Variants of a minibinder against a HigA family antidote

The starting design is a helical minibinder of 68 residues that lays its first two helices against the addiction module HigA family antidote from Dyella.

Starting design: SREEVLRTLDRQFEDLVRYASAESAPRAAKRIFELIDIAEADGALRDEDVRRAKEKLRRAEAENARRN

Target: MTAIRLDPQFQLDPTQRLRSPGDVLRDDYMLPAAMTATELARRTGLPLRQVRRVIHGEPIDAECAIRFAAVFRTTALYWMVLQVEFDMARERRRHLPGGLGVR

Predicted complex (target, then binder):
């Protein structure tokens, strides 16, 4: 059920539009550059297993953000914004209508 | 830009209060704290901005705890 370029949330379900930082990394940066996870690990100095975990949706931390920024010529801030927005969008989705039921 | 970062932070504070559960609020706060630190390191925020943002984060955490 995995799309190479897009996560499976291309469907009409709004909750399927979330892209983790790993989805963005893979689809918007690695694929256009024909960069493998092994090459990204080499260029960032991150362990390959950590790069693979991020690609599969695990959260990034500040170190990942800094290292991705250096490789792709972005700011580290860009990557952290992606992470915080992803986390909160999941919270909002998970709590609707639970957020309305202040219990 | 500085303006974009401040807008993002304010939205995150509001969402933390409104949507974070008691279980998820500490993780969300930690991520927002890391964002503030990176914004400072990248030069996107001034020292004053950082102090205000961290104070706003503490207030958002307290408000979330009161609502949960």
């Amino acid at each position: 059920m995995t799309a190479i370029r897009l996560d499976p949330q291309f469907q009409l379900d709004p909750t399927q539009r979330l892209r983790s930082p790993g989805d963005v990394l893979r689809d918007d940066y690695m694929l256009p550059a024909a960069m493998t996870a092994t090459e990204l690990a080499r260029r960032t100095g991150l362990p390959l297993r950590q790069v693979r975990r991020v690609i599969h949706g695990e959260p990034i931390d500040a170190e990942c953000a800094i290292r991705f920024a250096a490789v792709f010529r972005t700011t580290a801030l860009y990557w952290m914004v992606l992470q915080v927005e992803f986390d909160m969008a999941r919270e909002r989705r998970r709590h609707l209508p639970g957020g309305l039921g202040v219990r | 830009s500085r303006e974009e970062v401040l807008r993002t932070l304010d939205r995150q504070f509001e969402d933390l209060v409104r949507y974070a559960s008691a279980e998820s609020a500490p993780r969300a706060a930690k991520r927002i704290f890391e964002l503030i630190d990176i914004a400072e390191a990248d030069g996107a925020l001034r020292d004053e901005d950082v102090r205000r943002a961290k104070e706003k984060l503490r207030r958002a955490e307290a408000e979330n705890a009161r609502r949960n």

Binder helix 1 runs along the target helix bearing V84, M88 and R92. Helix 2 sets L35 and I38 into a nonpolar patch around target L77 and M80, flanked by a salt bridge from binder R31 to target D87 and hydrogen bonds from binder D42 to the target backbone. All structures and binding effects described here are computed predictions, not laboratory measurements. Each mutant is made from the best design so far, the incumbent, and compared with it.

1. What does E34->G do in helix 2? The mutant is predicted to bind more weakly, so the start remains the incumbent. The glutamate only grazes target D61, A62 and M80, and glycine makes no consistent contact. Since so little contact is lost, part of the cost may come from glycine's tendency to loosen a helix.

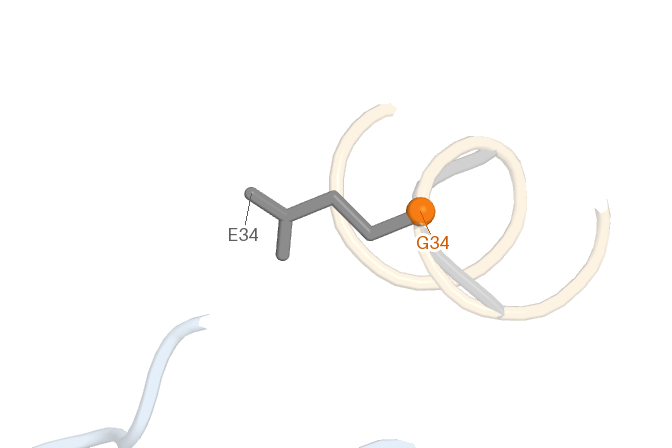
E34->G, with the old binder laid onto the new pose, the old side chain gray and the new residue orange; target residues, blue in other close-ups, are too distant to be drawn. Dashes in these pictures mark polar contacts in a single prediction; some don't hold up in repeat predictions, and the text doesn't count them.

2. How does Y19->K fare in helix 1? It is predicted to weaken binding greatly and is dropped. The tyrosine rests against target E91 and R92 and makes a backbone hydrogen bond with H95, whereas the lysine mutant cannot be placed reliably on the target. Losing a broad ring and adding positive charge near target R92 could both contribute.

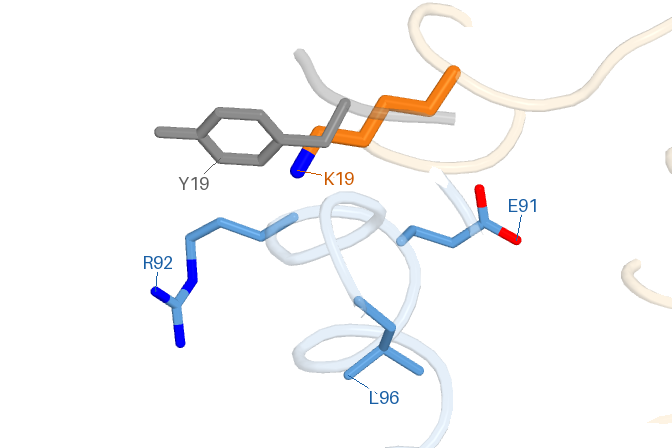
Y19->K, with target E91, R92 and L96.

3. What follows from Q12->W in helix 1? This edit is expected to enhance affinity, and the mutant becomes the incumbent. Glutamine meets only target V84, while tryptophan spreads over V81, V84, E85 and M88 and hydrogen bonds to E85. Binder I32 also replaces L35 against target V84. Better coverage of this largely nonpolar surface probably accounts for the gain.

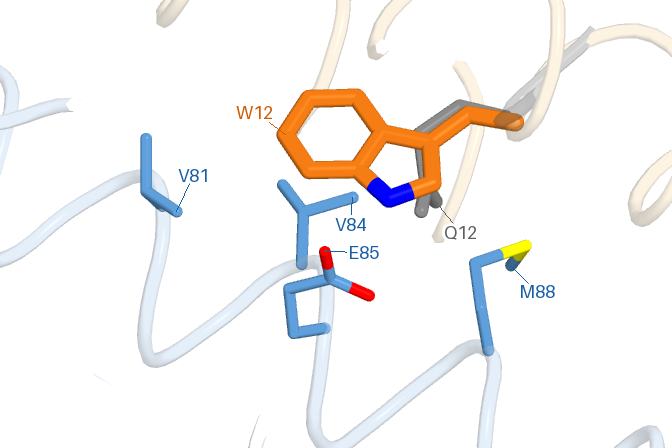
Q12->W, with the old binder laid onto the new pose, beside target V81, V84, E85 and M88.

4. What about S21->Y, in the loop between these helices? It underperforms in silico, and serine stays. A backbone hydrogen bond with target E91 gives way to a tyrosine contact with target R94, and binder E34 loses touch with target A62. The new contact seems a poor exchange for those it displaces.

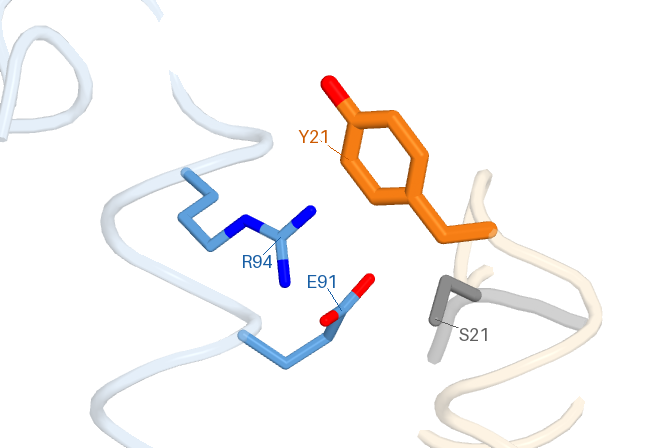
S21->Y, with target E91 and R94.

5. How does W12->L compare with the incumbent? The leucine version is predicted to bind more weakly, so tryptophan is retained. Leucine keeps target V84, which binder L35 also regains, but gives up target V81, E85 and M88, along with the hydrogen bond. Being nonpolar is apparently not sufficient at this position.

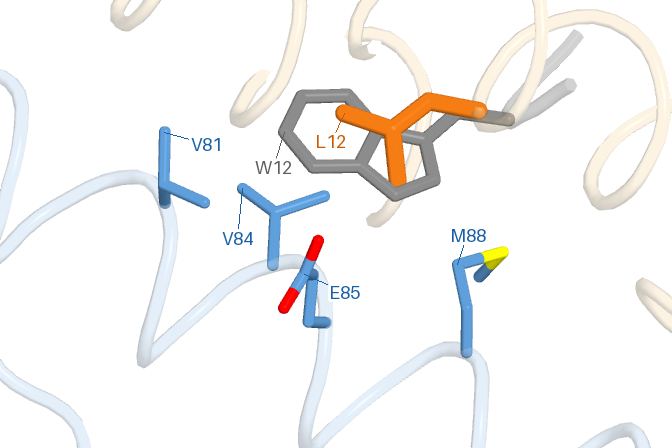
W12->L, with target V81, V84, E85 and M88.

6. What is the effect of V5->I, early in helix 1? Predicted binding is about the same, and the incumbent stands. The side chain trades target I4 for L77, while binder D42 loses its hydrogen bond to the backbone of that leucine. One nonpolar contact appears to substitute for another without net benefit.

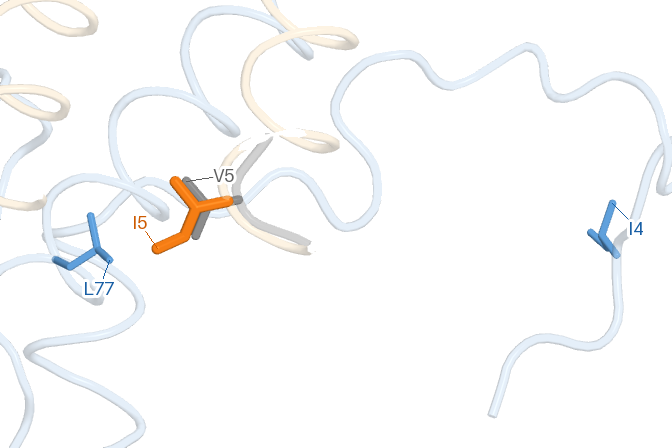
V5->I, with target I4 and L77.

7. What happens with D15->Y in helix 1? The edit is expected to reduce affinity sharply and is discarded. Both side chains lie against target M88 and R92, but tyrosine cannot form the aspartate's salt bridge to R92. Binder Y19 also loses target E91, and binder E34 loses target A62, suggesting that the bulky ring disturbs how the binder sits.

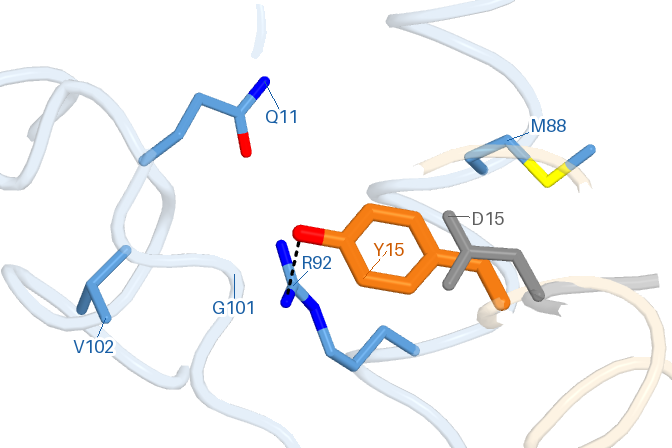
D15->Y, with target Q11, M88, R92, G101 and V102.

8. Where does I38->M in helix 2 leave the design? It is predicted to weaken binding, so isoleucine remains. Either residue contacts target A62, A76, L77 and M80, and the only loss is between binder E34 and target A62. The contacts explain little, though the stiffer, branched isoleucine may fit this patch better than flexible methionine.

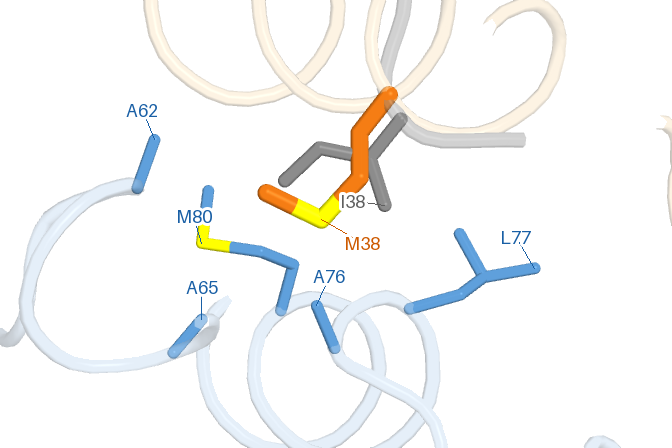
I38->M, with target A62, A65, A76, L77 and M80.

9. How does the design respond to D15->Q? Expected affinity is essentially unchanged, and aspartate is kept. Glutamine stays against target M88 but loses contact with R92, salt bridge included. That bridge therefore looks dispensable, which points to bulk or shape as the likelier trouble with tyrosine here.

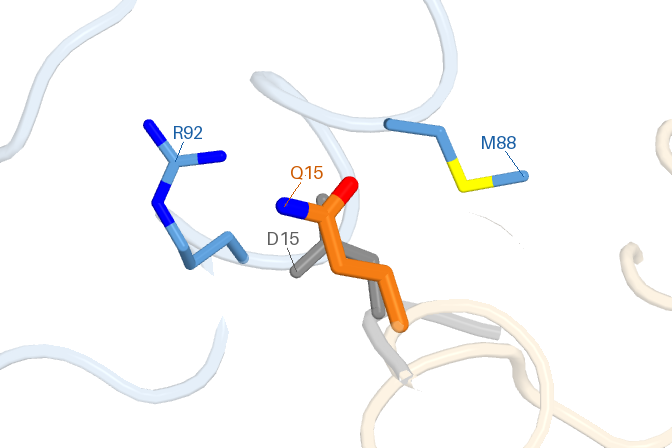
D15->Q, with target M88 and R92.

10. What does Y19->Q bring? The mutant underperforms in silico and is set aside. In the incumbent, the tyrosine lies along target E91, R92 and H95, while glutamine reaches only R92 and H95. As a neutral replacement also falls short, the ring itself probably matters, perhaps as a flat surface for the carbon stretches of these polar side chains.

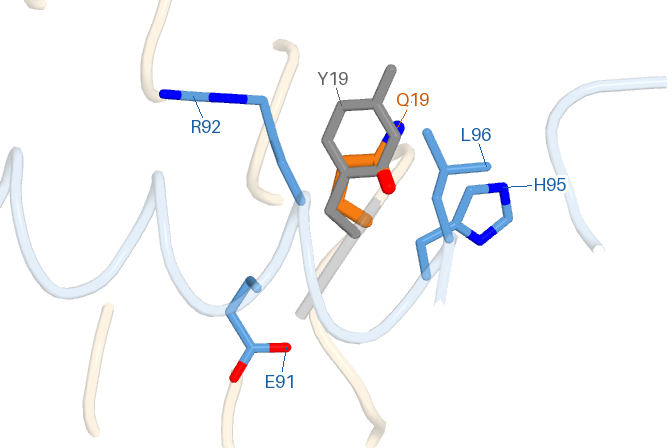
Y19->Q, with target E91, R92, H95 and L96.

11. How does A39->T in helix 2 turn out? This mutant is predicted to bind far more weakly, and alanine stays. Threonine still touches target L77, but binder D42 loses its hydrogen bond to that residue's backbone and binder W12 loses target M88. There may be room for only a methyl group here, with a branched side chain shifting the binder enough to affect both helices.

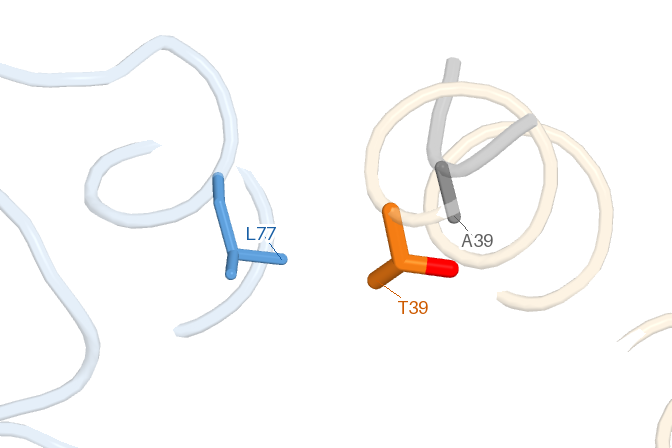
A39->T, with target L77.

12. What comes of I32->V in helix 2? It performs about equally in silico and is not adopted. Isoleucine sits against target V84, while the shorter valine merely brushes V84 and M88. Binder L35 picks up contact with target V84, which may compensate.

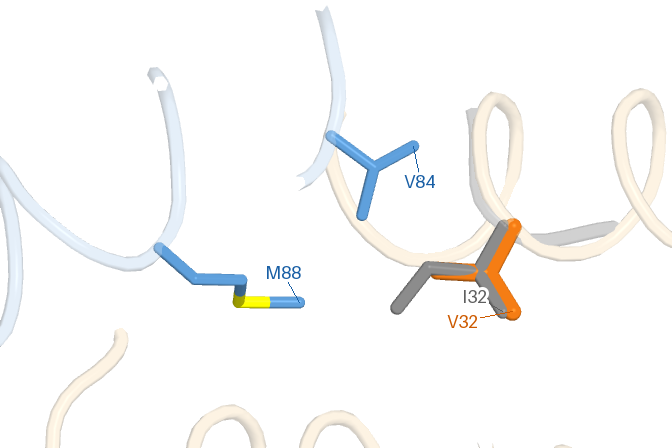
I32->V, with target V84 and M88.

13. What does D42->E do in helix 2? It is predicted to strengthen binding and joins W12 in the new incumbent. Just before the edit, aspartate hydrogen bonds only to the backbone of target L77. Glutamate bonds to the backbones of both A76 and L77 and nestles against target T75 and A76. Its extra methylene probably brings the carboxylate closer to the start of this target helix, where exposed backbone NH groups welcome a negative charge.

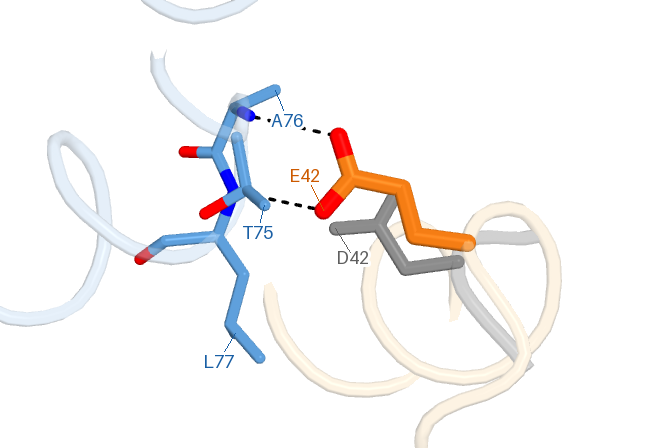
D42->E, with target T75, A76 and L77.

14. How does Y19->F fare? Predicted affinity holds steady, and the incumbent keeps tyrosine. Phenylalanine covers target E91, R92 and H95 just as tyrosine does. Taken with lysine and glutamine, this suggests that the aromatic ring does the work and the hydroxyl adds little.

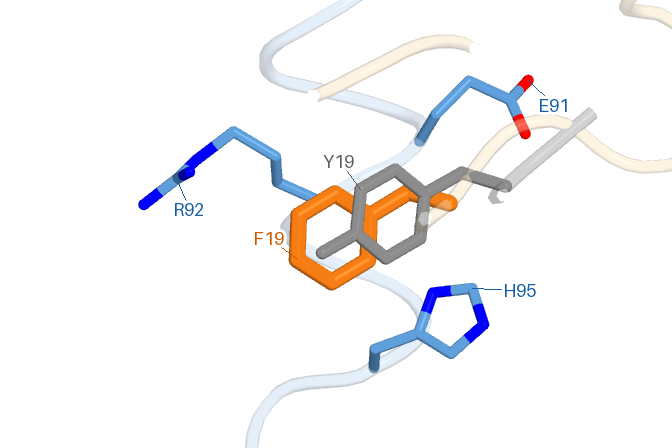
Y19->F, with target E91, R92 and H95.

15. What is the result of E42->R? It is expected to reduce affinity severely, so glutamate remains. Arginine keeps target T75 but loses the contact with A76 and the backbone hydrogen bonds to A76 and L77. A new contact between binder R31 and target Q83 does not offset this. The likely reason is that a positive hydrogen bond donor now faces a site suited to an acceptor.

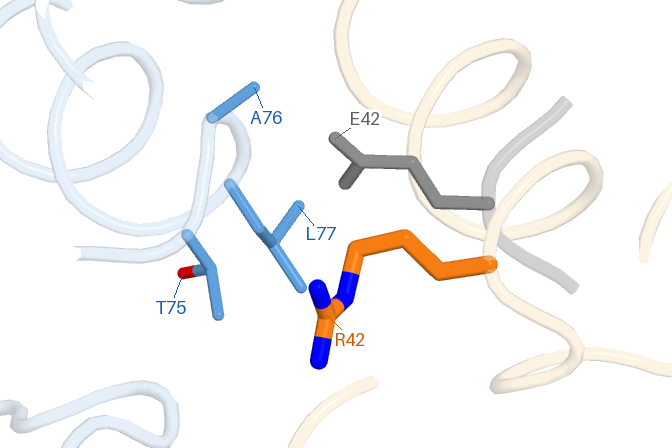
E42->R, with target T75, A76 and L77.

16. What about L35->R in helix 2? It underperforms by a wide margin in silico and is dropped. Leucine lies among target L77, M80 and V81, while the arginine mutant's position is too uncertain to read contacts from. Burying a charge in this nonpolar patch is presumably costly.

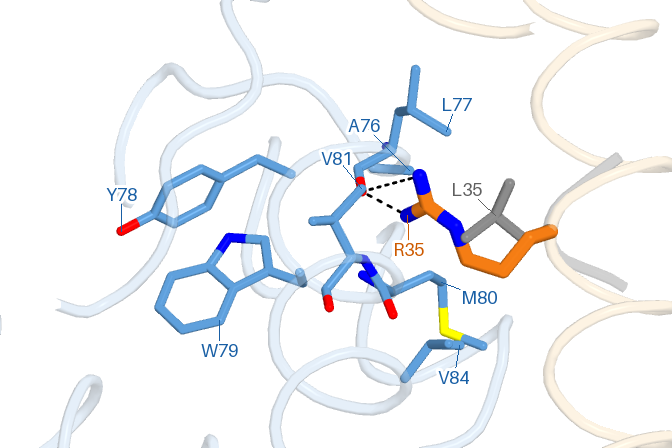
L35->R, with target residues including L77, M80, V81 and V84.

17. What happens with A28->I in helix 2? The mutant is predicted to bind more tightly and becomes the incumbent, carrying W12 and E42 with it. Alanine hardly reaches target M88, whereas isoleucine presses against target D87 and E91. The larger side chain probably fills spare space beside the carbon portions of these acidic residues.

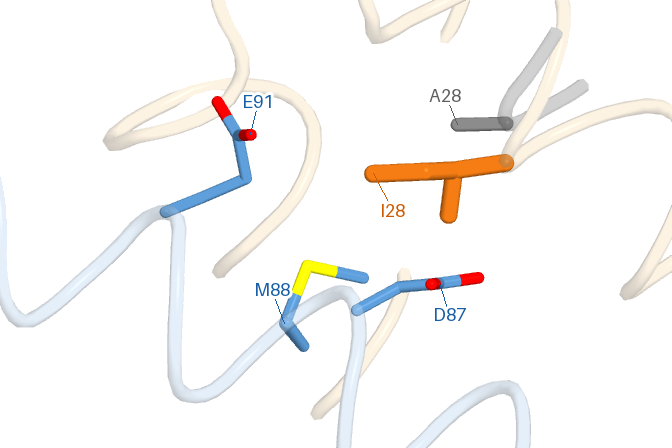
A28->I, with target D87, M88 and E91.

18. How does V5->L compare? Modelled binding barely moves, and valine stays. In this incumbent, valine only skims target I4 and L77, and leucine skims L77 alone. With isoleucine also neutral, the position seems peripheral to the interface.

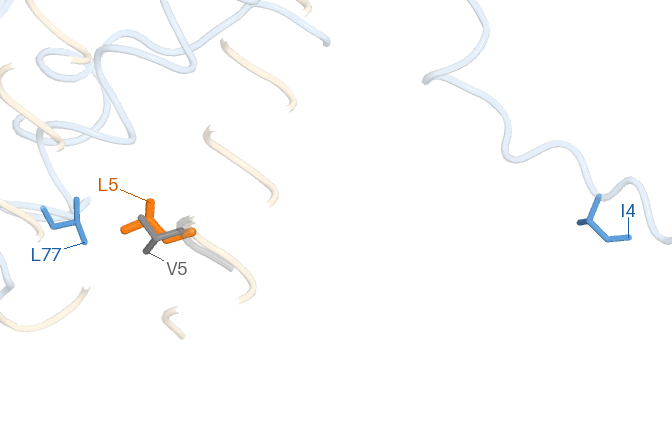
V5->L, with target I4 and L77.

19. What follows from W12->V? The mutant roughly matches the incumbent in silico, so tryptophan is kept. Valine loses target V81 but holds V84 and M88, and binder L35 gains target V84. Size alone thus cannot explain this position. Tryptophan and valine both reach target M88 while glutamine and leucine do not, which may be the distinction, although valine is tested with I28 and E42 already present.

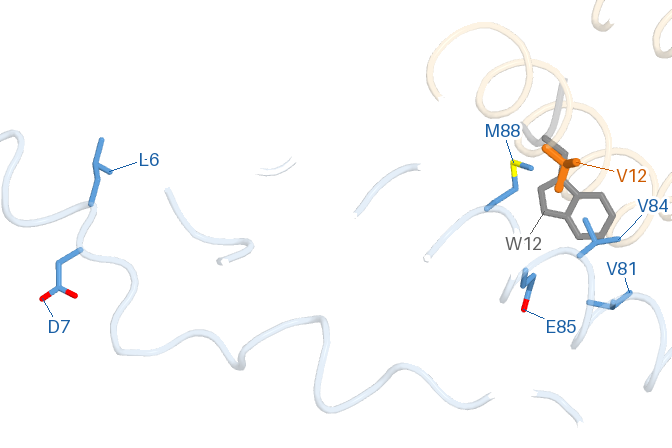
W12->V, with target L6, D7, V81, V84, E85 and M88.

The best design of the series carries Q12->W, A28->I and D42->E. It is predicted to bind far more tightly than the start, and its interface is modelled with confidence.

Final design: SREEVLRTLDRWFEDLVRYASAESAPRIAKRIFELIDIAEAEGALRDEDVRRAKEKLRRAEAENARRN

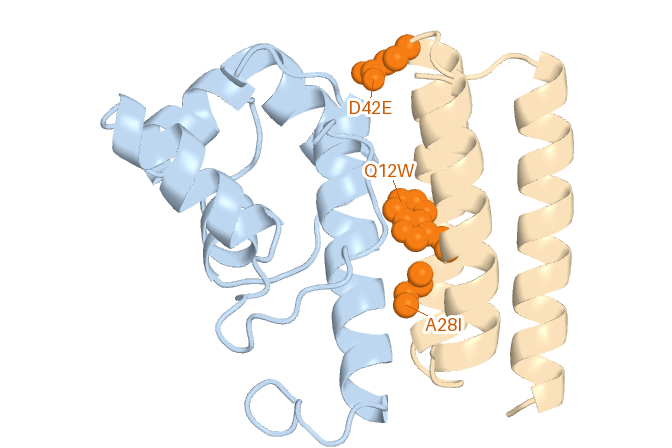
The whole final complex, with the target pale blue, the binder pale orange and the side chains that differ from the start as orange spheres.

What does this target want from a binder? The predictions favor a close nonpolar fit around target L77 and M80, with leucine at binder position 35, isoleucine at 38 and a small alanine at 39. Beside this patch, they favor glutamate at binder position 42 to accept hydrogen bonds from the backbone of target A76 and L77.

Along the target helix from V81 to H95, they favor a nonpolar residue at binder position 12 that reaches both V84 and M88 of the target, as tryptophan and valine do, together with an aromatic ring at 19 and isoleucine over alanine at 28. The best design also keeps hydrogen bonds from binder S21 and S24 to target E91 and the salt bridge from binder R31 to target D87, though S24 and R31 are never varied. Binder positions 5 and 32 tolerate conservative swaps, and 15 accepts glutamine.

The binder edits with the largest predicted costs, and so the ones most to avoid, are lysine at 19, arginine at 35 or 42, tyrosine at 15 and threonine at 39. Leucine at 12, glutamine at 19, tyrosine at 21, glycine at 34 and methionine at 38 are also disfavored.